# A nanobody against the strand face of a DUF5675 domain-containing protein

## The surface being covered

The target is a DUF5675 domain-containing protein, and the binder is a nanobody, a single antibody domain that reaches out with three loops (CDR1, CDR2 and CDR3). The surface it covers is mostly the exposed face of several strands, bordered by a loop on one side and the end of a helix on the other. Greasy side chains sit there close to charged ones, so a binder has to satisfy both. Nothing here was measured at the bench: the structures and the rankings alike are the output of a structure prediction model.

Target sequence: MLVKIEDGFYLNSQHIIAVRISKNITDGCFMVGVEYTPHNTQALGIYQKTFANKIEAEIYLQNLHQQISK

Starting nanobody: QVKLEESGGGLVQAGGSLRLSCAASGRTISDFLMGWFRQTPGKERELVAAISRGDGGTHYADSVKGRFTISRDNAKSTVYLQMNSLKPEDTAVYYCAAVLSDDLQQYWGPGTQVTVSS

Structure prediction before any mutation:
Amino acid sequence: MLVKIEDGFYLNSQHIIAVRISKNITDGCFMVGVEYTPHNTQALGIYQKTFANKIEAEIYLQNLHQQISK
Amino acid sequence: QVKLEESGGGLVQAGGSLRLSCAASGRTISDFLMGWFRQTPGKERELVAAISRGDGGTHYADSVKGRFTISRDNAKSTVYLQMNSLKPEDTAVYYCAAVLSDDLQQYWGPGTQVTVSS
Repeated sequence: MLVKIEDGFYLNSQHIIAVRISKNITDGCFMVGVEYTPHNTQALGIYQKTFANKIEAEIYLQNLHQQISK
Repeated sequence: QVKLEESGGGLVQAGGSLRLSCAASGRTISDFLMGWFRQTPGKERELVAAISRGDGGTHYADSVKGRFTISRDNAKSTVYLQMNSLKPEDTAVYYCAAVLSDDLQQYWGPGTQVTVSS
């Protein structure tokens, strides 16, 4: 099942290792990180998206969770 | 500066077990997305298993699911690959790999040979 990470970037849900939310202690922004295996299986990958506040980060995380759970 | 070094490879009979270790120096492994890859001559390197930073989420290639287990010991800065029910097709050089979140560069160990005899 394809999971939309952002416009133009999709991952097979089977290639997602973990999704986490964190706060950057230096600037106070919130980040969601997606750890994955690329489709070519020759490397590991990390995608990060930064949000100005926790609510936006949690909405993004919940959307990913809903896509993965289906 | 991060260095990775694999150990635990060797010759084993089909059906047997082997445990690979990957020691990291320079930083704690809690900052690393870690994985094991393998390569046979004439083929591209392929992912075997990966383990998430910190929370222990794992991923396995279909060919090893149920037989191999990746784990980490942050206190020893070491990642393990427990390989059970080994098959001749598991014969390869096994490489440990790491990606750090702050520079996204992938680091590799020199590899350890695993040979499974029939």

Residues are numbered sequentially along each chain, not by an antibody scheme. On the target, the strands contribute I17, A18, V19, R20, E35, Y36, G45, I46 and Q48. The loops add T37 and T41 to L44, and the helix adds Q14 and H15. I17, L44 and I46 are the main nonpolar features, while R20 and E35 bring opposite charges. The model could not place the starting nanobody on this surface with any confidence.

## CDR2 and CDR3: positions 53 and 99

The first trial made the mutation R53M in CDR2, exchanging a long, positively charged side chain for a nonpolar one. With no dependable pose for the starting design, the old arginine's contacts could not be described. The variant ranked about level with the incumbent, which stayed in place. It had no trustworthy pose either, so the contacts offer no explanation.

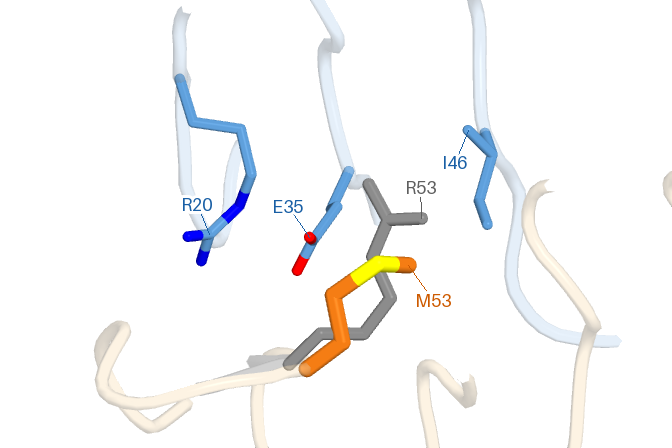
Close-up of R53M, with the old side chain in gray, the new one in orange and target residues R20, E35 and I46 in blue. These views use one predicted model apiece and draw its polar contacts as dashes; some don't hold up in repeat predictions, and the text doesn't count them.

The next trial tested V99K in CDR3, replacing a short nonpolar side chain with a long one ending in a positive charge. Again, the old residue had no reliable contacts to report. This variant ranked better and became the incumbent. The model now settled on a pose, in which K99 lay against the target's L44 and I46. Lysine's charge seems out of place there, but most of its length is a hydrocarbon chain, which probably suits these two nonpolar residues.

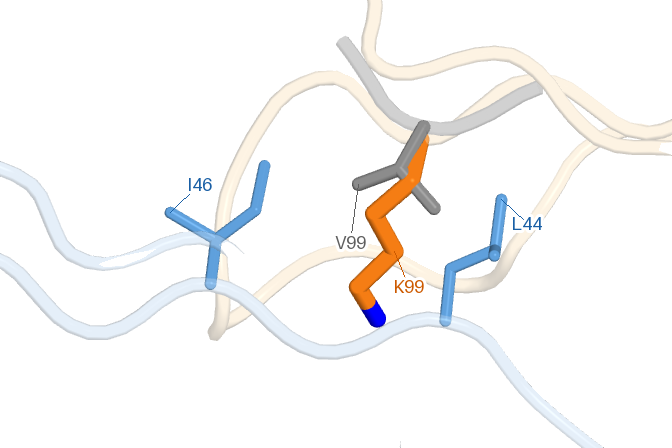
Close-up of V99K with target residues L44 and I46.

## CDR1 against the strands, and CDR2 beside the charges

Two CDR1 mutations were then tried together, L33F + G35D. In the incumbent, L33 was nestled among the target's I17, E35, L44 and I46, and G35 made only light contact with L44. The pair ranked far worse and was dropped. The confident pose disappeared, leaving no new contacts to read. A larger ring at 33 and a negative charge near the nonpolar L44 are both plausible causes, but the trial cannot separate them.

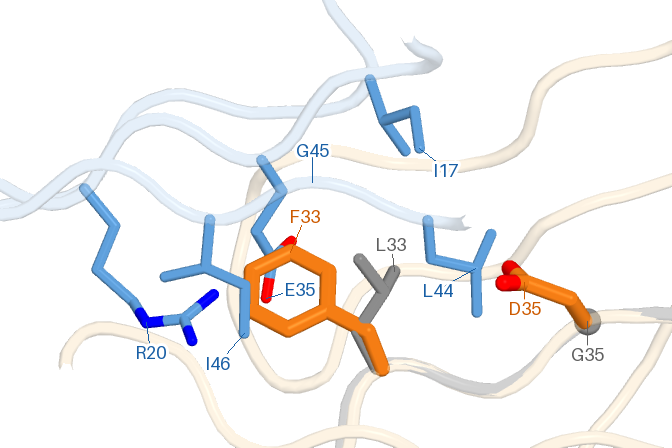
Close-up of L33F and G35D, laid onto the earlier design's pose, with target residues I17, R20, E35, L44, G45 and I46.

A triple change followed: S52A + R53M in CDR2 and L100D in CDR3. S52 had hydrogen bonds to the target's R20 and E35. R53 formed a salt bridge with E35, gave it a backbone hydrogen bond and rested against E35 and I46, but it also sat close to the like-charged R20. L100 only grazed I46. The combination came out ahead in the prediction and was carried forward.

In the new pose, M53 lay against both R20 and E35 and made backbone hydrogen bonds to both. A52 touched I17, A18 and E35 lightly, and D100 still just grazed I46. Elsewhere, K99 gained a hydrogen bond to the backbone of L44, S101 a backbone hydrogen bond to Q48, and L104 a firmer contact with I46. Relief from the repulsion between R53 and R20 may have helped, although the three mutations cannot be credited separately.

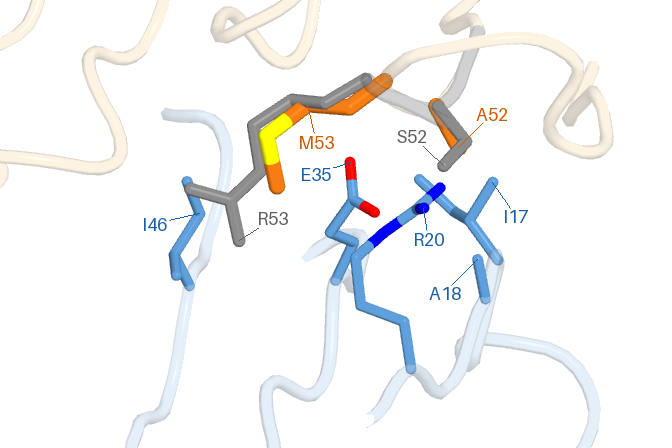
Close-up of S52A and R53M with target residues I17, A18, R20, E35 and I46.

Next came M34V in CDR1 with H59L in CDR2. M34 had brushed L44, and H59 had rested against T37. The modelled interaction got stronger, and both mutations were kept. L59 now sat against H15 and I17, while V34 touched L44 as lightly as before. L47 gained contact with T41, including a hydrogen bond between the two backbones, and A50 settled against I17. In exchange, the newly gained contacts of K99, S101 and L104 from the previous trial were lost. A nonpolar leucine plausibly suits I17 better than histidine does, but the two mutations were not tested apart.

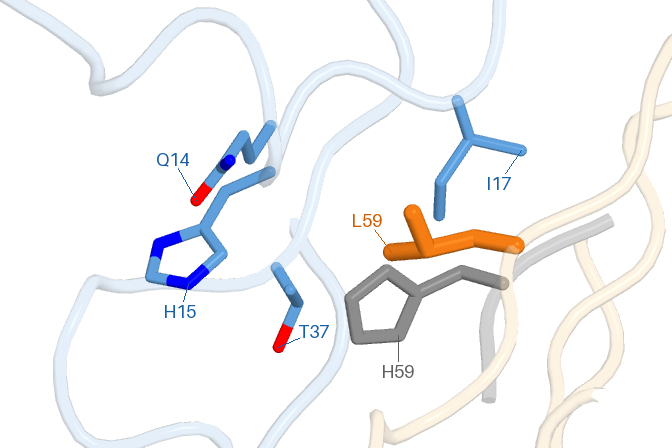
Close-up of H59L with target residues Q14, H15, I17 and T37.

## Positions 101 and 59

The single mutation S101A removed a small hydroxyl from CDR3, where S101 lightly touched the target's I46 and Q48. The variant ranked worse, so serine stayed. A101 made the same light contacts, which leaves the drop unexplained.

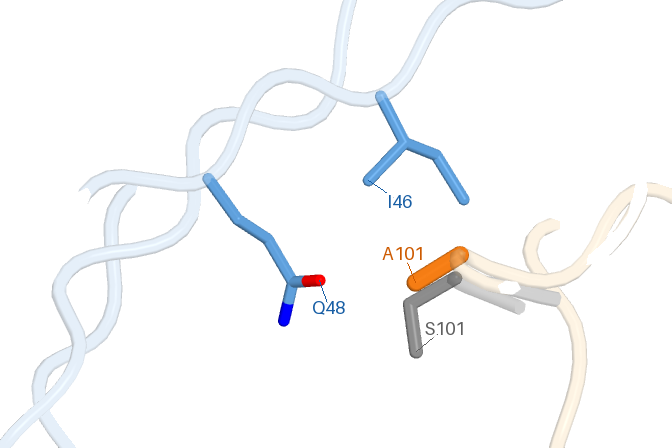
Close-up of S101A with target residues I46 and Q48.

At the same position, S101T kept the hydroxyl and added a methyl group, starting from the same light contacts with I46 and Q48. This variant, too, was expected to be a weaker binder than the incumbent and was set aside. Yet T101 sat more firmly against both residues, and K99 regained its hydrogen bond to the backbone of L44 while losing contact with G45. On contacts alone, the result is hard to account for.

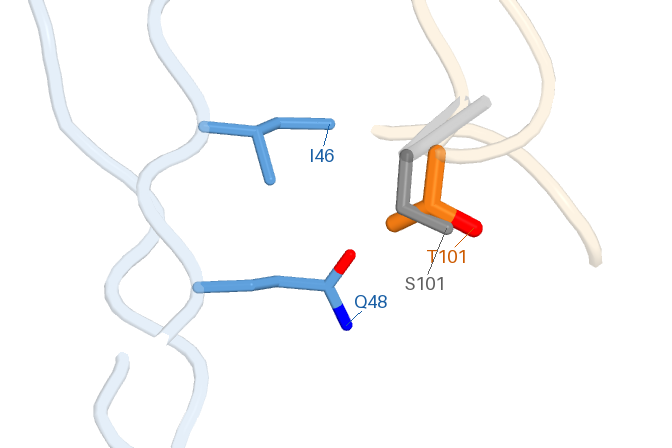
Close-up of S101T with target residues I46 and Q48.

Attention returned to CDR2 with L59Y, which put a large aromatic side chain where L59 had rested against H15 and I17. The prediction placed it behind the incumbent, and leucine was retained. Y59 kept I17 but exchanged H15 for T37. L47 and L104 gained contacts with L44 and I46, respectively, and K99 a hydrogen bond to the backbone of L44, whereas A50 lost I17 and K99 lost G45. Tyrosine's greater size may have forced the shift away from H15.

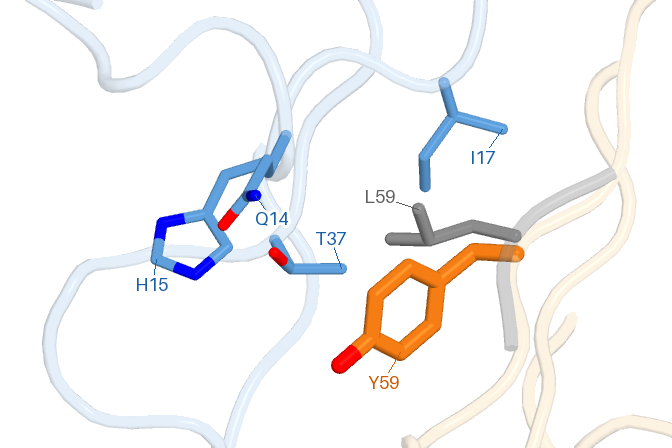
Close-up of L59Y with target residues Q14, H15, I17 and T37.

## The target's L44 loop and the small residues of CDR2

Three mutations were combined next: A52H in CDR2 with K99D and Q106Y in CDR3. A52 made light contact with I17, A18 and E35, and K99 lay along L44, G45 and I46. Q106 rested on A43 and L44 and hydrogen-bonded to the backbone of L44. The triple variant ranked far lower and was rejected, with no confident pose left to examine. Aspartate lacks lysine's long hydrocarbon chain and would place a negative charge beside nonpolar residues, which may have contributed. The share of each mutation is unknown.

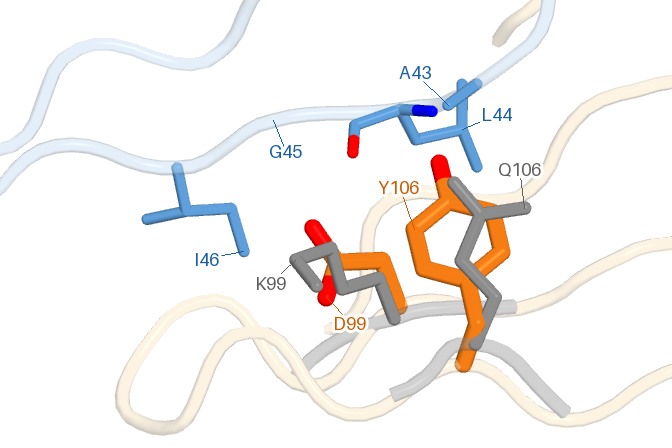
Close-up of K99D and Q106Y, laid onto the earlier design's pose, with target residues A43, L44, G45 and I46.

The following trial paired G57D in CDR2 with A98I in CDR3. G57 lightly touched I17 and A18, and A98 did the same to L44. Together the mutations ranked far worse, and the incumbent stood. The model lost its confident pose. Both replacements are bulkier than the originals, so crowding is a reasonable guess, but neither was tested alone.

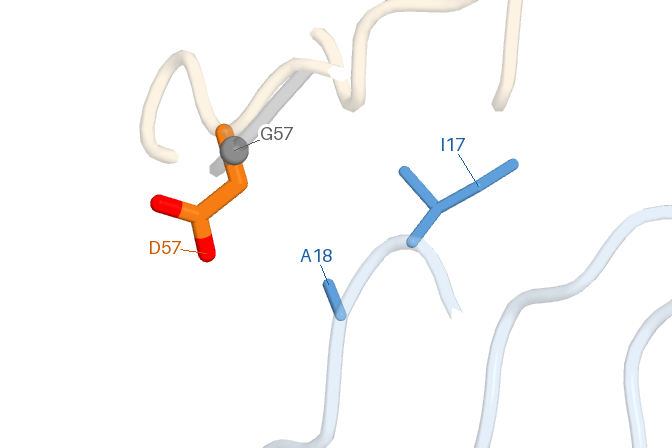
Close-up of G57D with target residues I17 and A18.

G54Y tested a large aromatic residue at another CDR2 glycine, one that had no lasting contact with the target. Despite a readable pose, the variant was expected to be a much weaker binder and was not adopted. Y54 itself looked busy, lying against A18 and R20 and hydrogen-bonding to the backbone of V19. The binder's D31 also formed a salt bridge with R20, L59 reached T37, and K99 hydrogen-bonded to the backbone of L44. However, M53 lost its backbone hydrogen bonds to R20 and E35, and A50 lost I17. The bulky tyrosine may have disturbed its neighbors, costing more than its own contacts returned.

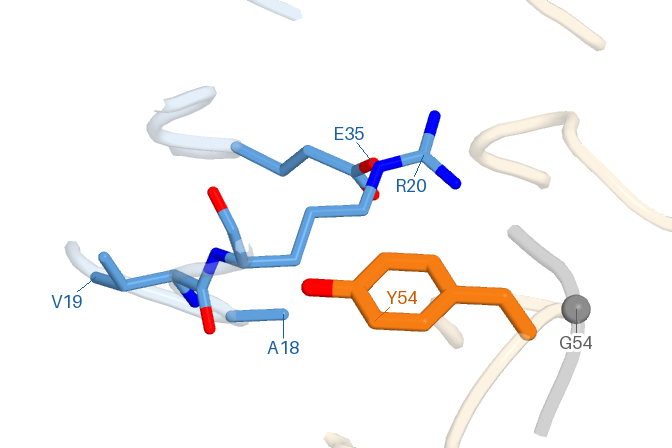
Close-up of G54Y with target residues A18, V19, R20 and E35.

The mutation Q106S then shortened a CDR3 side chain that had rested on A43 and L44 and hydrogen-bonded to the backbone of L44. It ranked higher than the incumbent and replaced it. S106 had no steady contact with the target at all, though the framework residue R45 gained a hydrogen bond to the backbone of Q42. That single gain does not clearly explain the improvement.

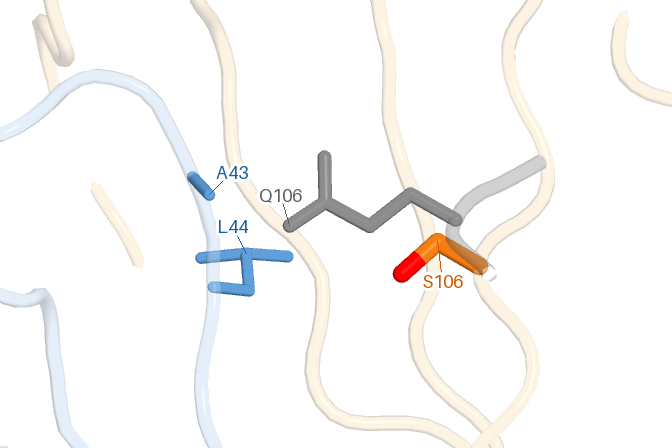
Close-up of Q106S with target residues A43 and L44.

## Around R20, E35 and I46

T28S in CDR1, G56D in CDR2 and S101A in CDR3 were tried as a set. T28 and G56 had no steady contact with the target, and S101 lightly touched R20, I46 and Q48. The set came out ahead in the prediction and became the incumbent. D56 formed a salt bridge with R20, an attraction between opposite charges that may well have helped. A101 settled against I46, S28 stayed clear of the target, and K99 lost G45. S101A alone had ranked worse earlier, in a design that still carried Q106, so its value seems to depend on its surroundings.

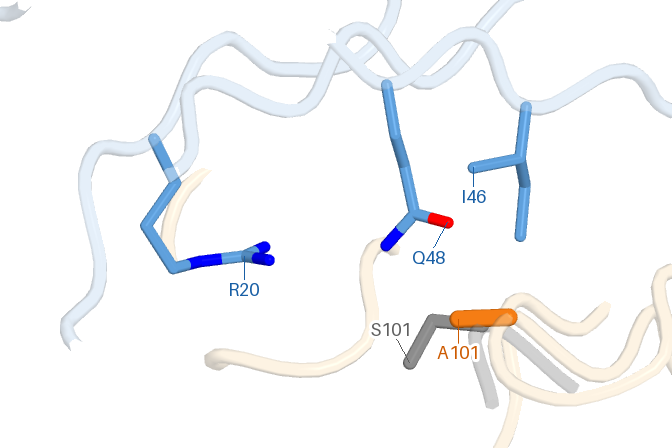
Close-up of S101A with target residues R20, I46 and Q48.

Another set combined I51W in CDR2 with A101D and L104Y in CDR3. I51 touched I17 lightly, A101 rested against I46, and L104 grazed I46. The modelled interaction got far weaker, and the set was discarded along with its unreliable pose. A charged aspartate is a poor match for nonpolar I46, but the two bulky aromatic residues could be equally to blame.

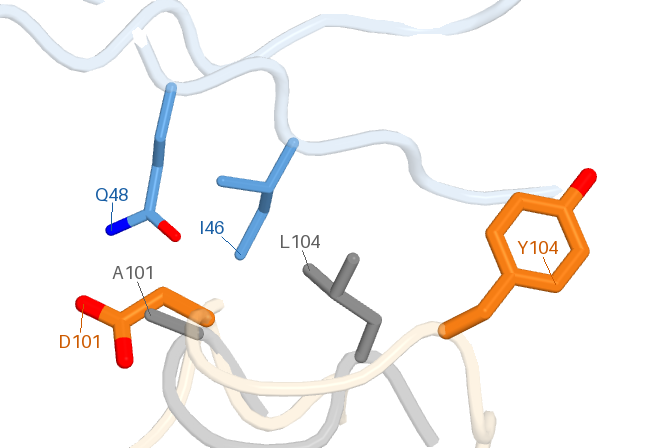
Close-up of A101D and L104Y, laid onto the earlier design's pose, with target residues I46 and Q48.

M53K returned a positive charge to position 53, where M53 lay against E35 and gave it a backbone hydrogen bond. This one mutation ranked far worse, and methionine stayed. No confident pose remained. Lysine could in principle attract E35, but repulsion from nearby R20 may have outweighed that.

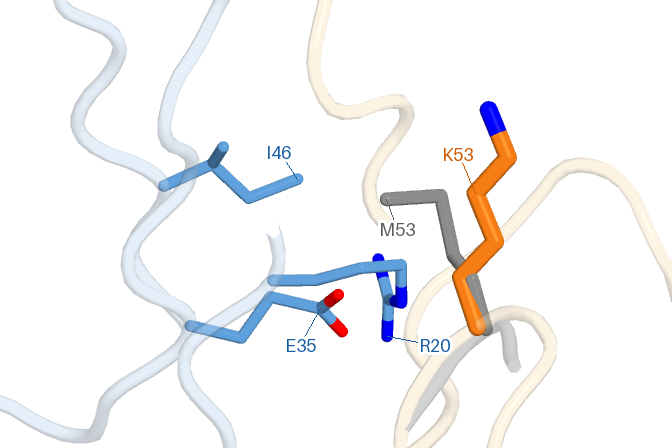
Close-up of M53K, laid onto the earlier design's pose, with target residues R20, E35 and I46.

## CDR1 and the edges of the contact

V34T exchanged one small side chain for a more polar one of similar size in CDR1, where V34 only brushed L44. The ranking hardly moved, and the incumbent was kept. T34 touched L44 just as lightly, while A101 gained a backbone hydrogen bond to Q48. With so little contact, this position probably has little influence.

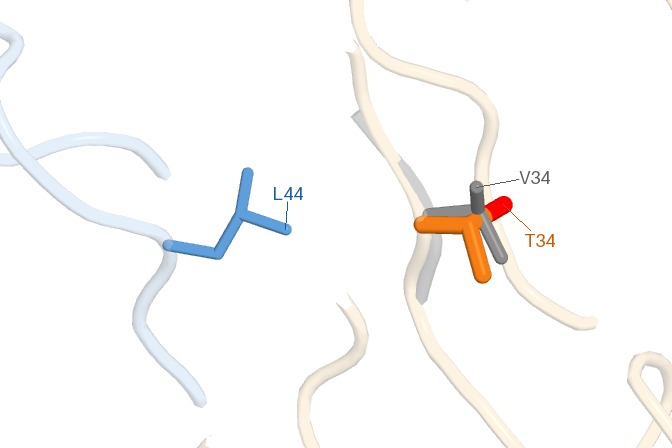
Close-up of V34T with target residue L44.

L59I was a subtler test of CDR2, since isoleucine is as nonpolar as leucine but branches differently. L59 had been resting on H15 and I17. The variant ranked lower, and leucine held its place. I59 met I17 and T37 but not H15, the same exchange seen with tyrosine. Side-chain shape, and not only greasiness, therefore seems to matter here.

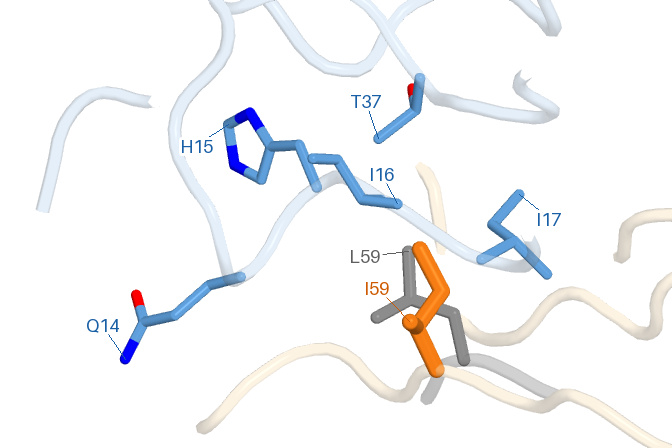
Close-up of L59I with target residues Q14, H15, I16, I17 and T37.

G35N in CDR1 was paired with L104M in CDR3. G35 touched L44 lightly, and L104 did the same to I46. The pair was expected to be a far weaker binder and was not carried forward. It had no confident pose. Asparagine adds polar bulk where glycine had no side chain, a possible cause, but L104M was not tested separately.

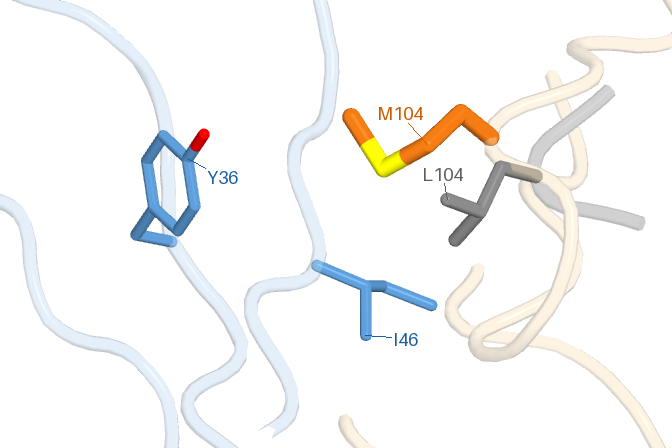
Close-up of L104M, laid onto the earlier design's pose, with target residues Y36 and I46.

## The complete interface

The overall best was the design that gained T28S + G56D + S101A. It ranked far better than the starting nanobody, and its predicted interface is confident.

Best design: QVKLEESGGGLVQAGGSLRLSCAASGRSISDFLVGWFRQTPGKERELVAAIAMGDDGTLYADSVKGRFTISRDNAKSTVYLQMNSLKPEDTAVYYCAAKDADDLQSYWGPGTQVTVSS

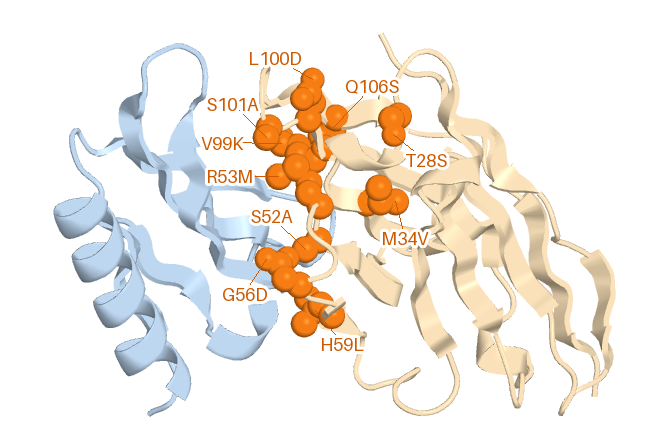
The whole final complex, with the target in pale blue, the binder in pale orange and the side chains that differ from the start shown as orange spheres.

## What this target wants from a binder

The predictions favor a nonpolar center with well-placed charges around it. L33 sits at that center, touching I17, E35, L44 and I46. Its only replacement, phenylalanine, failed alongside G35D, so keeping leucine is sensible but not proven necessary. The evidence at 59 is clearer: leucine, resting on H15 and I17, outranked both tyrosine and isoleucine. A50 adds a small nonpolar contact with I17.

Near R20 and E35, the predictions favor an uncharged, nonpolar side chain at 53. Methionine held up there, while lysine alone was strongly disfavored. An acidic residue at 56 can pair with R20, although D56 arrived with two other mutations.

In CDR3, a long side chain with a greasy stem suits position 99, where K99 lies along L44 and I46. Position 101 prefers something small, but whether serine or alanine is better depends on the rest of the design. At 106, serine outranked glutamine despite making fewer contacts. Framework residues F37, E44 and L47 support the edge, meeting the target loop from T41 to L44, with L47 also reaching T37.

The predictions also advise against adding bulk to the small residues of CDR2. Tyrosine at 54 was strongly disfavored by itself, even with new contacts of its own. Changes at G35, G57 and A98 appeared only in failed combinations, so caution there is reasonable but less certain. Position 34 appears tolerant, with valine and threonine ranking about equally. More contacts did not reliably mean a better rank; what counted was whether a new side chain left the rest of the interface intact.